# Shaping a nanobody against MutS

The target is a sequence from the DNA mismatch repair protein MutS of Mycoplasmatota, possibly a single domain. The binding site is mostly helical and mixes hydrophobic and charged side chains.

Target sequence: MFCIDLHGYDVNQAISKLEIALFEAQEQGYDMLEIITGNGMGVLKVVVEEYLREGNYEWEIERQGVYLVYLQN

Starting nanobody: QVQLQESGGGLVQAGGSLRLSCAAAGRSISKFIMGWFRQAPGKEREFVGTMIPRIDFTYYADSVKGRFIISRDNAKNTVYLQMNSLKPEDTAVYYCAAIEVLDTSGDNYSYWGQGTQVTVSS

Here is the predicted structure of the unmutated complex.
């Protein structure tokens, strides 16, 4: 499973890291991406969810502060 | 390699509107993360907003949210910054910038335009 930890970054950096990670995970043939946002920033959680919705990704909350994205190859 | 050129800056009265353009040459903007930044005299460069053209996603700094809109035209390979309800504190040089998704060991903007001046009079 490809995993990216976004906690501790400002939102602009987190968005950039997420876009790059999705490209890398798909390039390497992963079926899933795990996204860690952490517990401290509600804004980051909102932005990650908006990003995933705009990208038409299939995703779920694996647990608090952790998202699981299903990748199509 | 992508080359970025901003245009559309100028003098505008407070409450007015202005649209900036960032024309990209060399590579499709769909391969990049696009950003707008600004720098007022004597201040650090500050983030204004970002767009991911691949999925049409945008995110804005709190200071401009609700007033500024980033859009794109893929056919013209151009990103726009529509600035509404302008305030004197929006006075700055505005920069277009890009991150190449395929060619980054980091998440920092590596390509920058020359900047365009926006002056908002009271």
């Amino acid at each position: 499973m490809f995993c990216i930890d976004l906690h501790g970054y400002d939102v602009n950096q987190a968005i950039s890291k997420l876009e790059i990670a999705l490209f890398e995970a798909q390039e390497q043939g992963y079926d899933m991406l795990e996204i860690i946002t952490g517990n401290g920033m509600g804004v980051l959680k909102v932005v990650v969810e908006e990003y995933l919705r705009e990208g038409n990704y299939e995703w779920e909350i694996e647990r608090q502060g952790v998202y699981l994205v299903y990748l199509q190859n | 390699q992508v080359q970025l050129q901003e245009s559309g800056g100028g003098l505008v009265q407070a409450g007015g509107s202005l649209r900036l353009s960032c024309a990209a040459a060399g590579r499709s903007i769909s391969k990049f993360i696009m950003g707008w930044f600004r720098q007022a005299p004597g201040k650090e460069r500050e983030f204004v907003g970002t767009m991911i053209p691949r999925i049409d996603f945008t995110y804005y700094a709190d200071s401009v949210k609700g007033r500024f809109i980033i859009s794109r035209d893929n056919a013209k390979n151009t990103v726009y910054l529509q600035m509404n309800s302008l305030k004197p504190e929006d006075t700055a040089v505005y920069y277009c910038a890009a991150i190449e998704v395929l060619d980054t060991s980091g998440d920092n903007y590596s390509y920058w335009g020359q900047g365009t001046q926006v002056t908002v009079s009271s």

All structures and binding effects here are computed, and would need experiments to confirm them. Numbering is sequential along each chain, not by an antibody scheme. Replacements are always in the binder, and each design is built on and compared with the baseline, the best design so far.

## 1. Arg54Lys+Asp107Val

Arg54, in CDR2, forms a salt bridge with target Glu19 and hydrogen bonds with target Tyr51 and Tyr57. Asp107, in CDR3, pairs with target Lys17. Does this design weaken or strengthen association?

Prediction: It weakens it greatly, leaving no reliable binding pose. Lysine may not reproduce arginine's hydrogen bonds, but the two replacements are not separated.

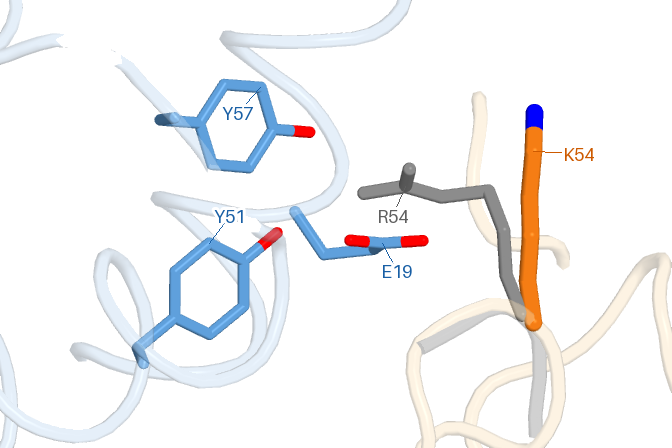
Arg54Lys on the baseline's pose, with the old side chain gray, the new one orange, and target Glu19, Tyr51 and Tyr57 blue. These views use one predicted model apiece and draw its polar contacts as dashes; the text follows the consensus of the predictions, so the two can differ.

## 2. Ile52Tyr

Ile52, in CDR2, rests against target Ile15, Glu19 and Tyr51. Would tyrosine mature affinity?

Prediction: No, it erodes affinity severely, and no convincing complex emerges. The rigid ring is probably too bulky here.

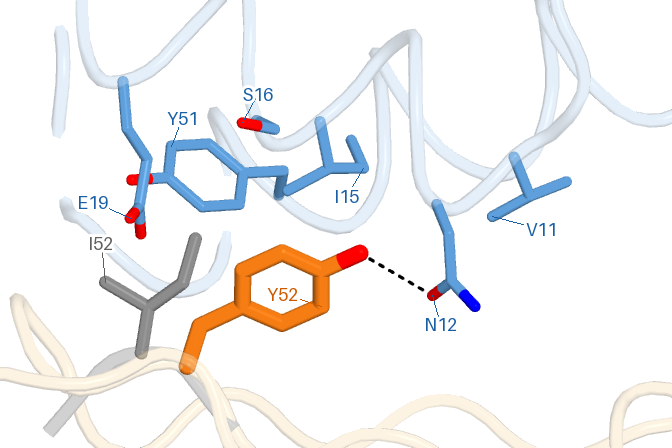
Ile52Tyr near target Ile15, Glu19 and Tyr51.

## 3. Arg54Pro+Phe57Tyr

Arg54 bonds with target Glu19, Tyr51 and Tyr57, while Phe57, also in CDR2, lies against target Ile15, Glu50, Tyr51 and Glu54. What happens to affinity?

Prediction: It falls steeply, and the pose becomes uncertain. Proline removes both a charge and a backbone NH, though the added hydroxyl may also contribute.

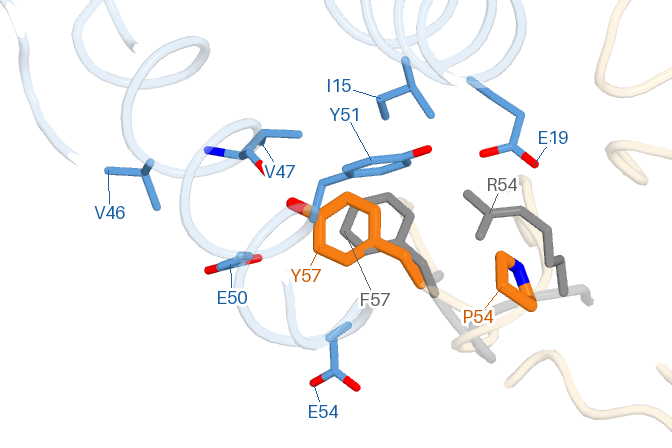
Arg54Pro+Phe57Tyr on the baseline's pose, near target Ile15, Glu19 and Tyr51.

## 4. Ile52Asp

Ile52 sits among target Ile15, Glu19 and Tyr51. What happens to binding with aspartate there?

Prediction: It likely drops sharply, with no dependable pose. A carboxylate would sacrifice hydrophobic contact and probably repel target Glu19.

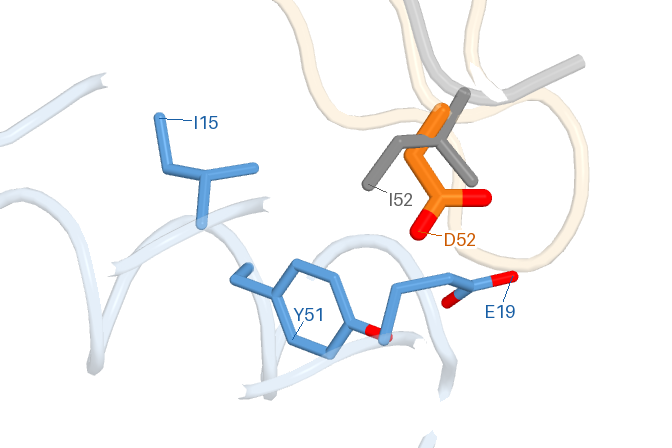
Ile52Asp on the baseline's pose, beside target Ile15, Glu19 and Tyr51.

## 5. Asp56Asn

Asp56, in CDR2, only grazes target Glu54. Is binding better with asparagine, or not?

Prediction: Better, yes, and this becomes the baseline. The contact stays marginal and does not explain the gain, though removing a negative charge near an acidic surface may ease repulsion.

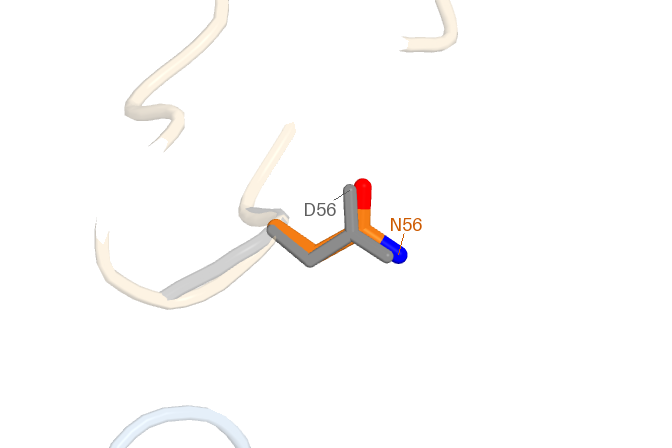
Asp56Asn, with no target residue near enough to draw.

## 6. Ile33Leu+Arg54Ile+Tyr59Glu+Val101Pro

Ile33 (CDR1) contacts target Ser16, Glu19 and Ile20, and Tyr59 (CDR2) covers target Val11, Asn12, Ile15 and Val47. Val101 (CDR3) meets target Glu19, Ile20 and Phe23, and Arg54 retains its polar bonds. Do these replacements weaken or strengthen association?

Prediction: They weaken it greatly, and the binder finds no clear position. Losing arginine and placing a charge on a hydrophobic patch are both plausible causes.

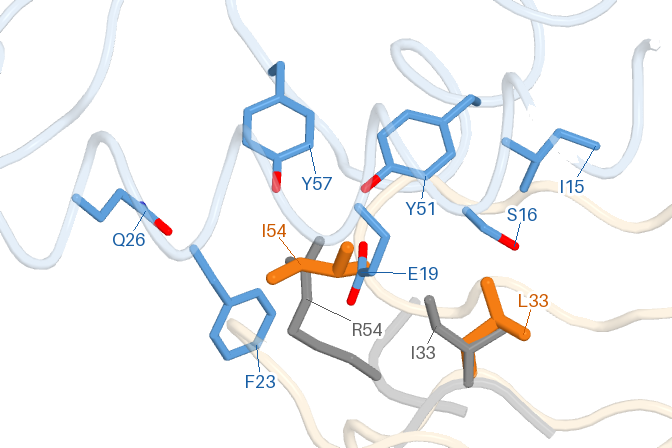
Arg54Ile and Ile33Leu on the baseline's pose, near target Ser16, Glu19 and Tyr51.

## 7. Ile52Met+Pro53Ala+Ile55Val+Asp107Val

In CDR2, Ile52 touches target Ile15, Glu19 and Tyr51, Pro53 has no stable contact, and Ile55 meets target Tyr51, Glu54 and Gly55. Asp107 pairs with target Lys17. Would this combination mature affinity?

Prediction: Yes, and it becomes the baseline. The backbones of Ala53, Arg54 and Val55 now hydrogen-bond to target Glu19, while Arg54 gives up its salt bridge and its bond to target Tyr51. Met52 adds contact with target Ser16, and Val107 lies against target Tyr9, Gln13 and Lys17. Replacing proline frees an NH, which may help the loop cradle the carboxylate, but no replacement can be credited alone.

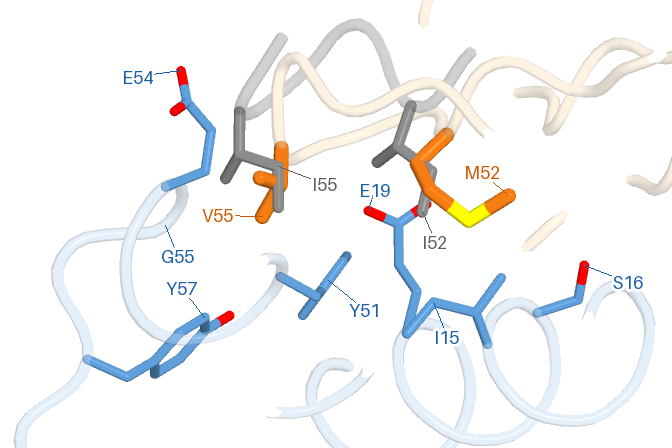
Ile55Val and Ile52Met near target Ile15, Ser16, Glu19 and Tyr51.

## 8. Val55Thr

Val55 bonds through its backbone to target Glu19 and contacts target Tyr51, Glu54 and Gly55. What happens to affinity with threonine?

Prediction: It falls. Thr55 only brushes the target and loses the backbone bond. The shapes are similar, so this spot probably prefers a methyl to a hydroxyl.

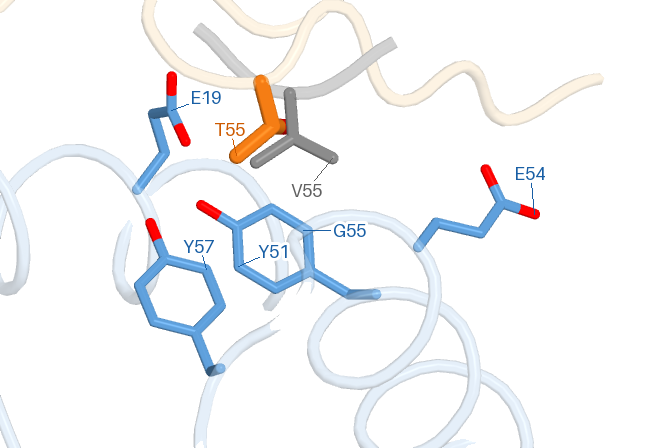
Val55Thr near target Glu19, Tyr51 and Gly55.

## 9. Val101Ala

Val101 leans on target Phe23. What happens to binding with alanine?

Prediction: It likely stays put, and the baseline keeps valine. Ala101 just reaches target Ile20, while binder Gly106 gains a backbone-to-backbone hydrogen bond with target Lys17. Either valine contributes little or the new bond compensates.

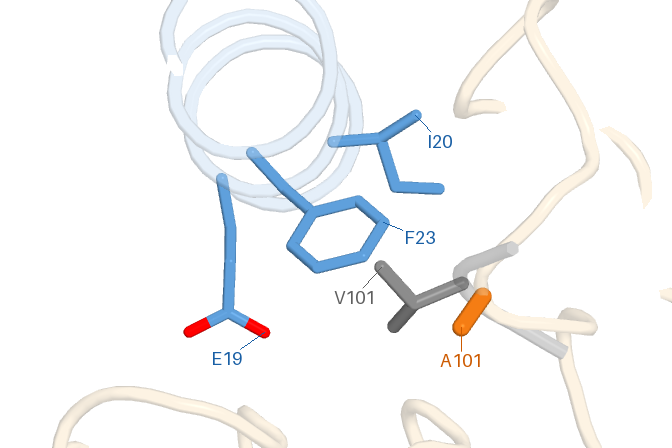
Val101Ala near target Ile20 and Phe23.

## 10. Lys31Ser+Leu102Arg

Lys31, in CDR1, has no lasting target contact, and Leu102, in CDR3, rests on target Phe23. Is binding better with this pair, or not?

Prediction: Better, yes, and both replacements enter the baseline. Arg102 keeps the ring contact and adds a salt bridge to target Glu27, while Ser31 stays clear of the target. The bridge is the likelier explanation, although arginine is not tested alone.

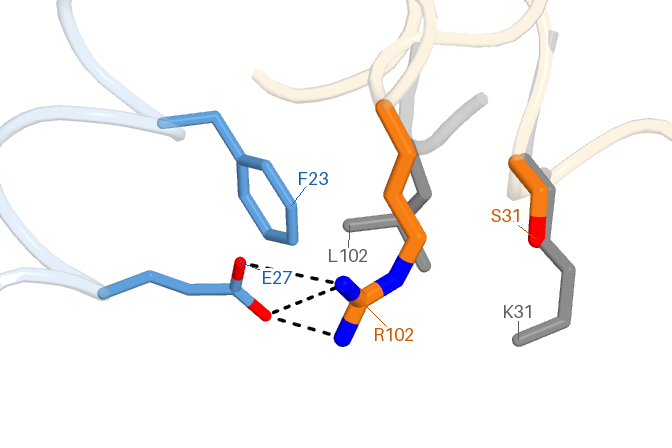
Leu102Arg and Lys31Ser, with target Phe23 and Glu27.

## 11. Met52Gly+Ile99Leu+Val101Leu+Ser110Ala

Met52 contacts target Ile15, Ser16, Glu19 and Tyr51. In CDR3, Ile99 skims target Ser16 and Ile20, Val101 meets target Phe23, and Ser110 makes no steady contact. Does this design weaken or strengthen association?

Prediction: It weakens it. Both leucines contact target Ile20, and Leu101 also meets target Glu19 and Phe23, but Gly52 hardly reaches the target. The space left by methionine probably outweighs those gains.

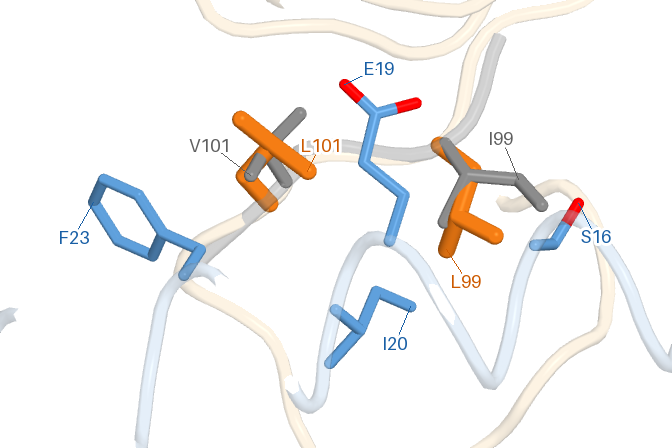
Val101Leu and Ile99Leu near target Glu19, Ile20 and Phe23.

## 12. Ala53Phe+Thr104Asp

Ala53 bonds through its backbone to target Glu19, and Thr104, in CDR3, touches target Glu24. Would this pair mature affinity?

Prediction: No, it erodes affinity severely. Phe53 keeps the bond and reaches target Phe23, but Val55 loses its bond to target Glu19 and Asp104 disengages. The ring may displace the loop, and target Glu24 may repel the aspartate.

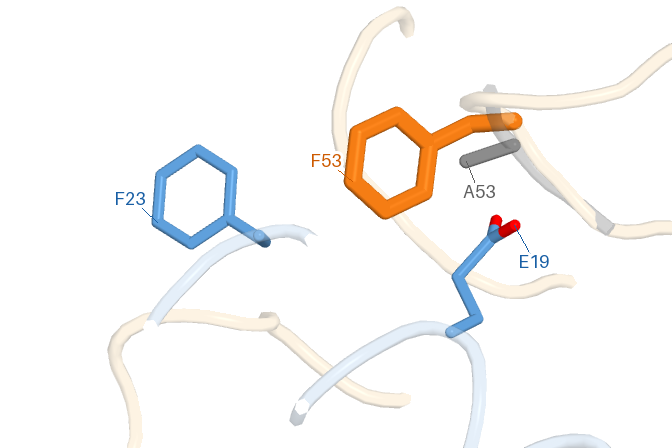
Ala53Phe beside target Glu19 and Phe23.

## 13. Met52Gln+Arg102Pro

Met52 spans target Ile15, Ser16, Glu19 and Tyr51, while Arg102 engages target Phe23 and Glu27. What happens to affinity?

Prediction: It falls. Gln52 loses target Ser16, and Pro102 keeps the ring contact without the salt bridge. Either the added polarity at 52 or the lost charge at 102 could be responsible.

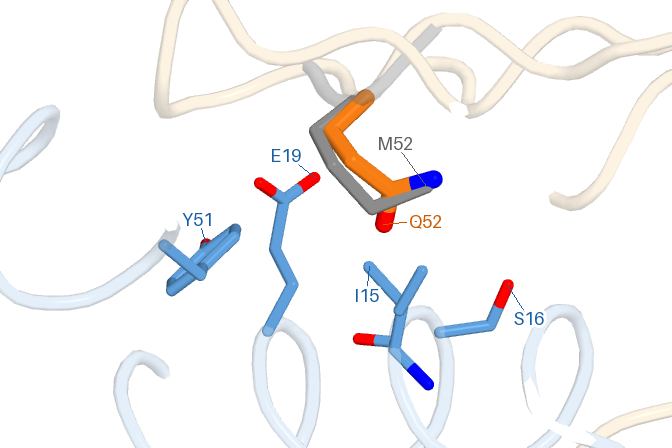
Met52Gln among target Ile15, Ser16, Glu19 and Tyr51.

## 14. Ala53Ile+Val107Tyr

Ala53 hydrogen-bonds to target Glu19, and Val107 contacts target Tyr9, Gln13 and Lys17. What happens to binding?

Prediction: It likely drops sharply. Tyr107 hydrogen-bonds to target Lys17 and meets target Ile20, but leaves target Tyr9 and Gln13. Positions 53 and 54 lose their backbone bonds to target Glu19, although Arg54 regains its salt bridge. Branched isoleucine may distort the loop, but its effect is not isolated.

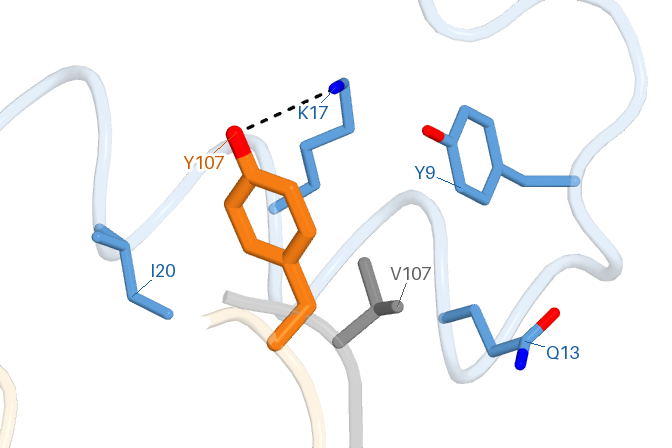
Val107Tyr near target Tyr9, Gln13, Lys17 and Ile20.

## 15. Phe57Leu

Phe57 covers target Ile15, Val47, Glu50 and Tyr51. Is binding better with leucine, or not?

Prediction: It is worse. Leu57 retains only target Glu50 and Tyr51, suggesting that the broad ring is needed to reach the two aliphatic residues.

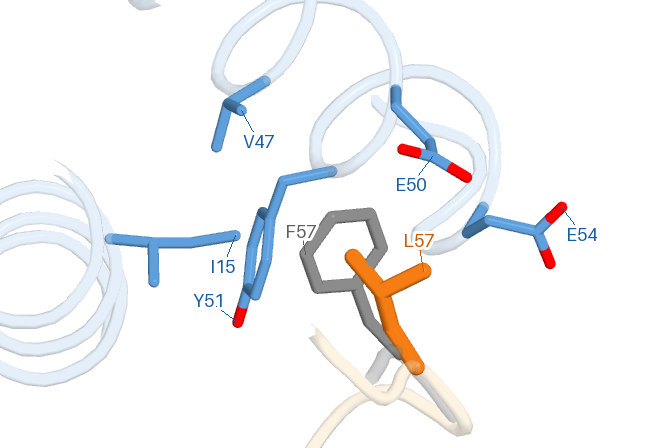
Phe57Leu near target Ile15, Val47, Glu50 and Tyr51.

## 16. Arg54Ser+Phe57Tyr+Asp103Ala+Tyr109Leu

Arg54 engages target Glu19 and Phe23, and Phe57 covers the patch around target Val47. In CDR3, Asp103 grazes target Ile20 and Tyr109 grazes target Ser16. Do these replacements weaken or strengthen association?

Prediction: They weaken it greatly, leaving no trustworthy pose. The CDR2 replacements are the likelier causes, since they alter much closer contacts.

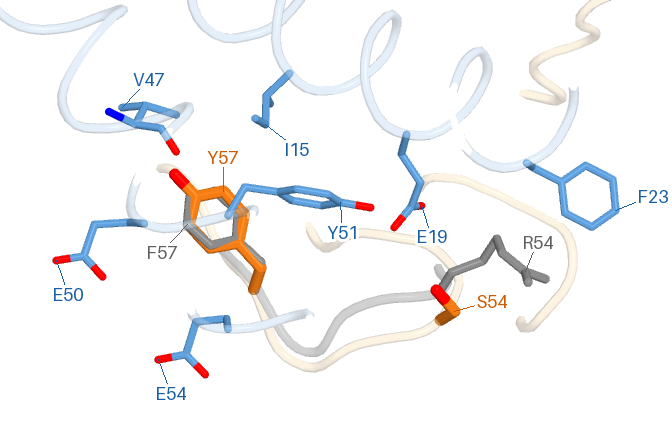
Phe57Tyr and Arg54Ser on the baseline's pose, near target Glu19, Phe23, Val47 and Tyr51.

## 17. Ile33Phe+Asn56Tyr+Tyr59Ala+Gly106Arg

Ile33 contacts target Ser16 and Ile20, which Gly106 only skims. Asn56 brushes target Glu54, and Tyr59 covers target Val11, Asn12 and Val47. Would this combination mature affinity?

Prediction: No, it erodes affinity severely, and no settled pose remains. Three larger side chains may crowd the interface while alanine uncovers a hydrophobic patch.

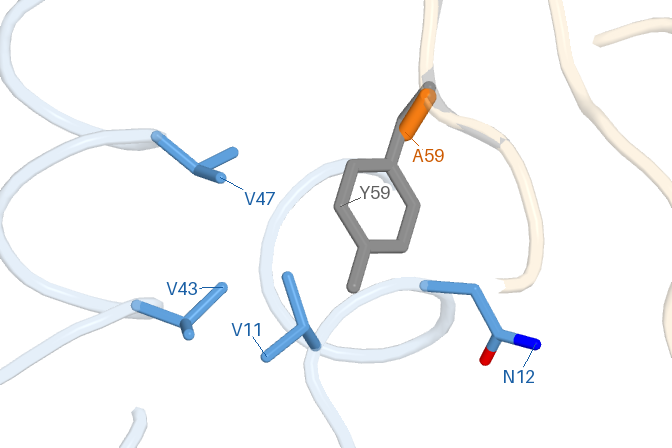
Tyr59Ala on the baseline's pose, near target Val11, Asn12 and Val47.

## The best design

Design 10 is best overall, carrying Lys31Ser+Ile52Met+Pro53Ala+Ile55Val+Asp56Asn+Leu102Arg+Asp107Val. It has a confidently modelled interface and is predicted to bind far better than the start.

Final nanobody: QVQLQESGGGLVQAGGSLRLSCAAAGRSISSFIMGWFRQAPGKEREFVGTMMARVNFTYYADSVKGRFIISRDNAKNTVYLQMNSLKPEDTAVYYCAAIEVRDTSGVNYSYWGQGTQVTVSS

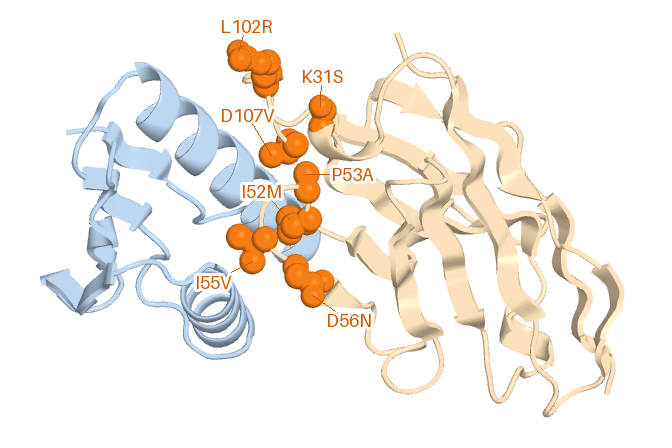
The final complex, with the target pale blue, the binder pale orange, and side chains that differ from the start as orange spheres.

## What this target wants

The predictions favor a CDR2 backbone that cradles target Glu19 through positions 53 to 55, with small Ala53 and nonpolar Val55. They also favor keeping Arg54: every design replacing it loses a reliable pose, though always alongside other replacements.

Around target Ile15, Val47 and Tyr51, they favor methionine or isoleucine at 52, phenylalanine at 57 and tyrosine at 59. Ile33 and framework Phe47 add contacts with target Ile20 and Asn12, respectively. At the edges, neutral Asn56, Arg102 facing target Glu27, and Val107 near target Tyr9 suit the modelled complex, while position 101 tolerates alanine.

The clearest replacements to avoid are tyrosine or aspartate at 52, threonine at 55 and leucine at 57. Bulk at 53 and acid at 104 also look unfavorable, on evidence from combined replacements only.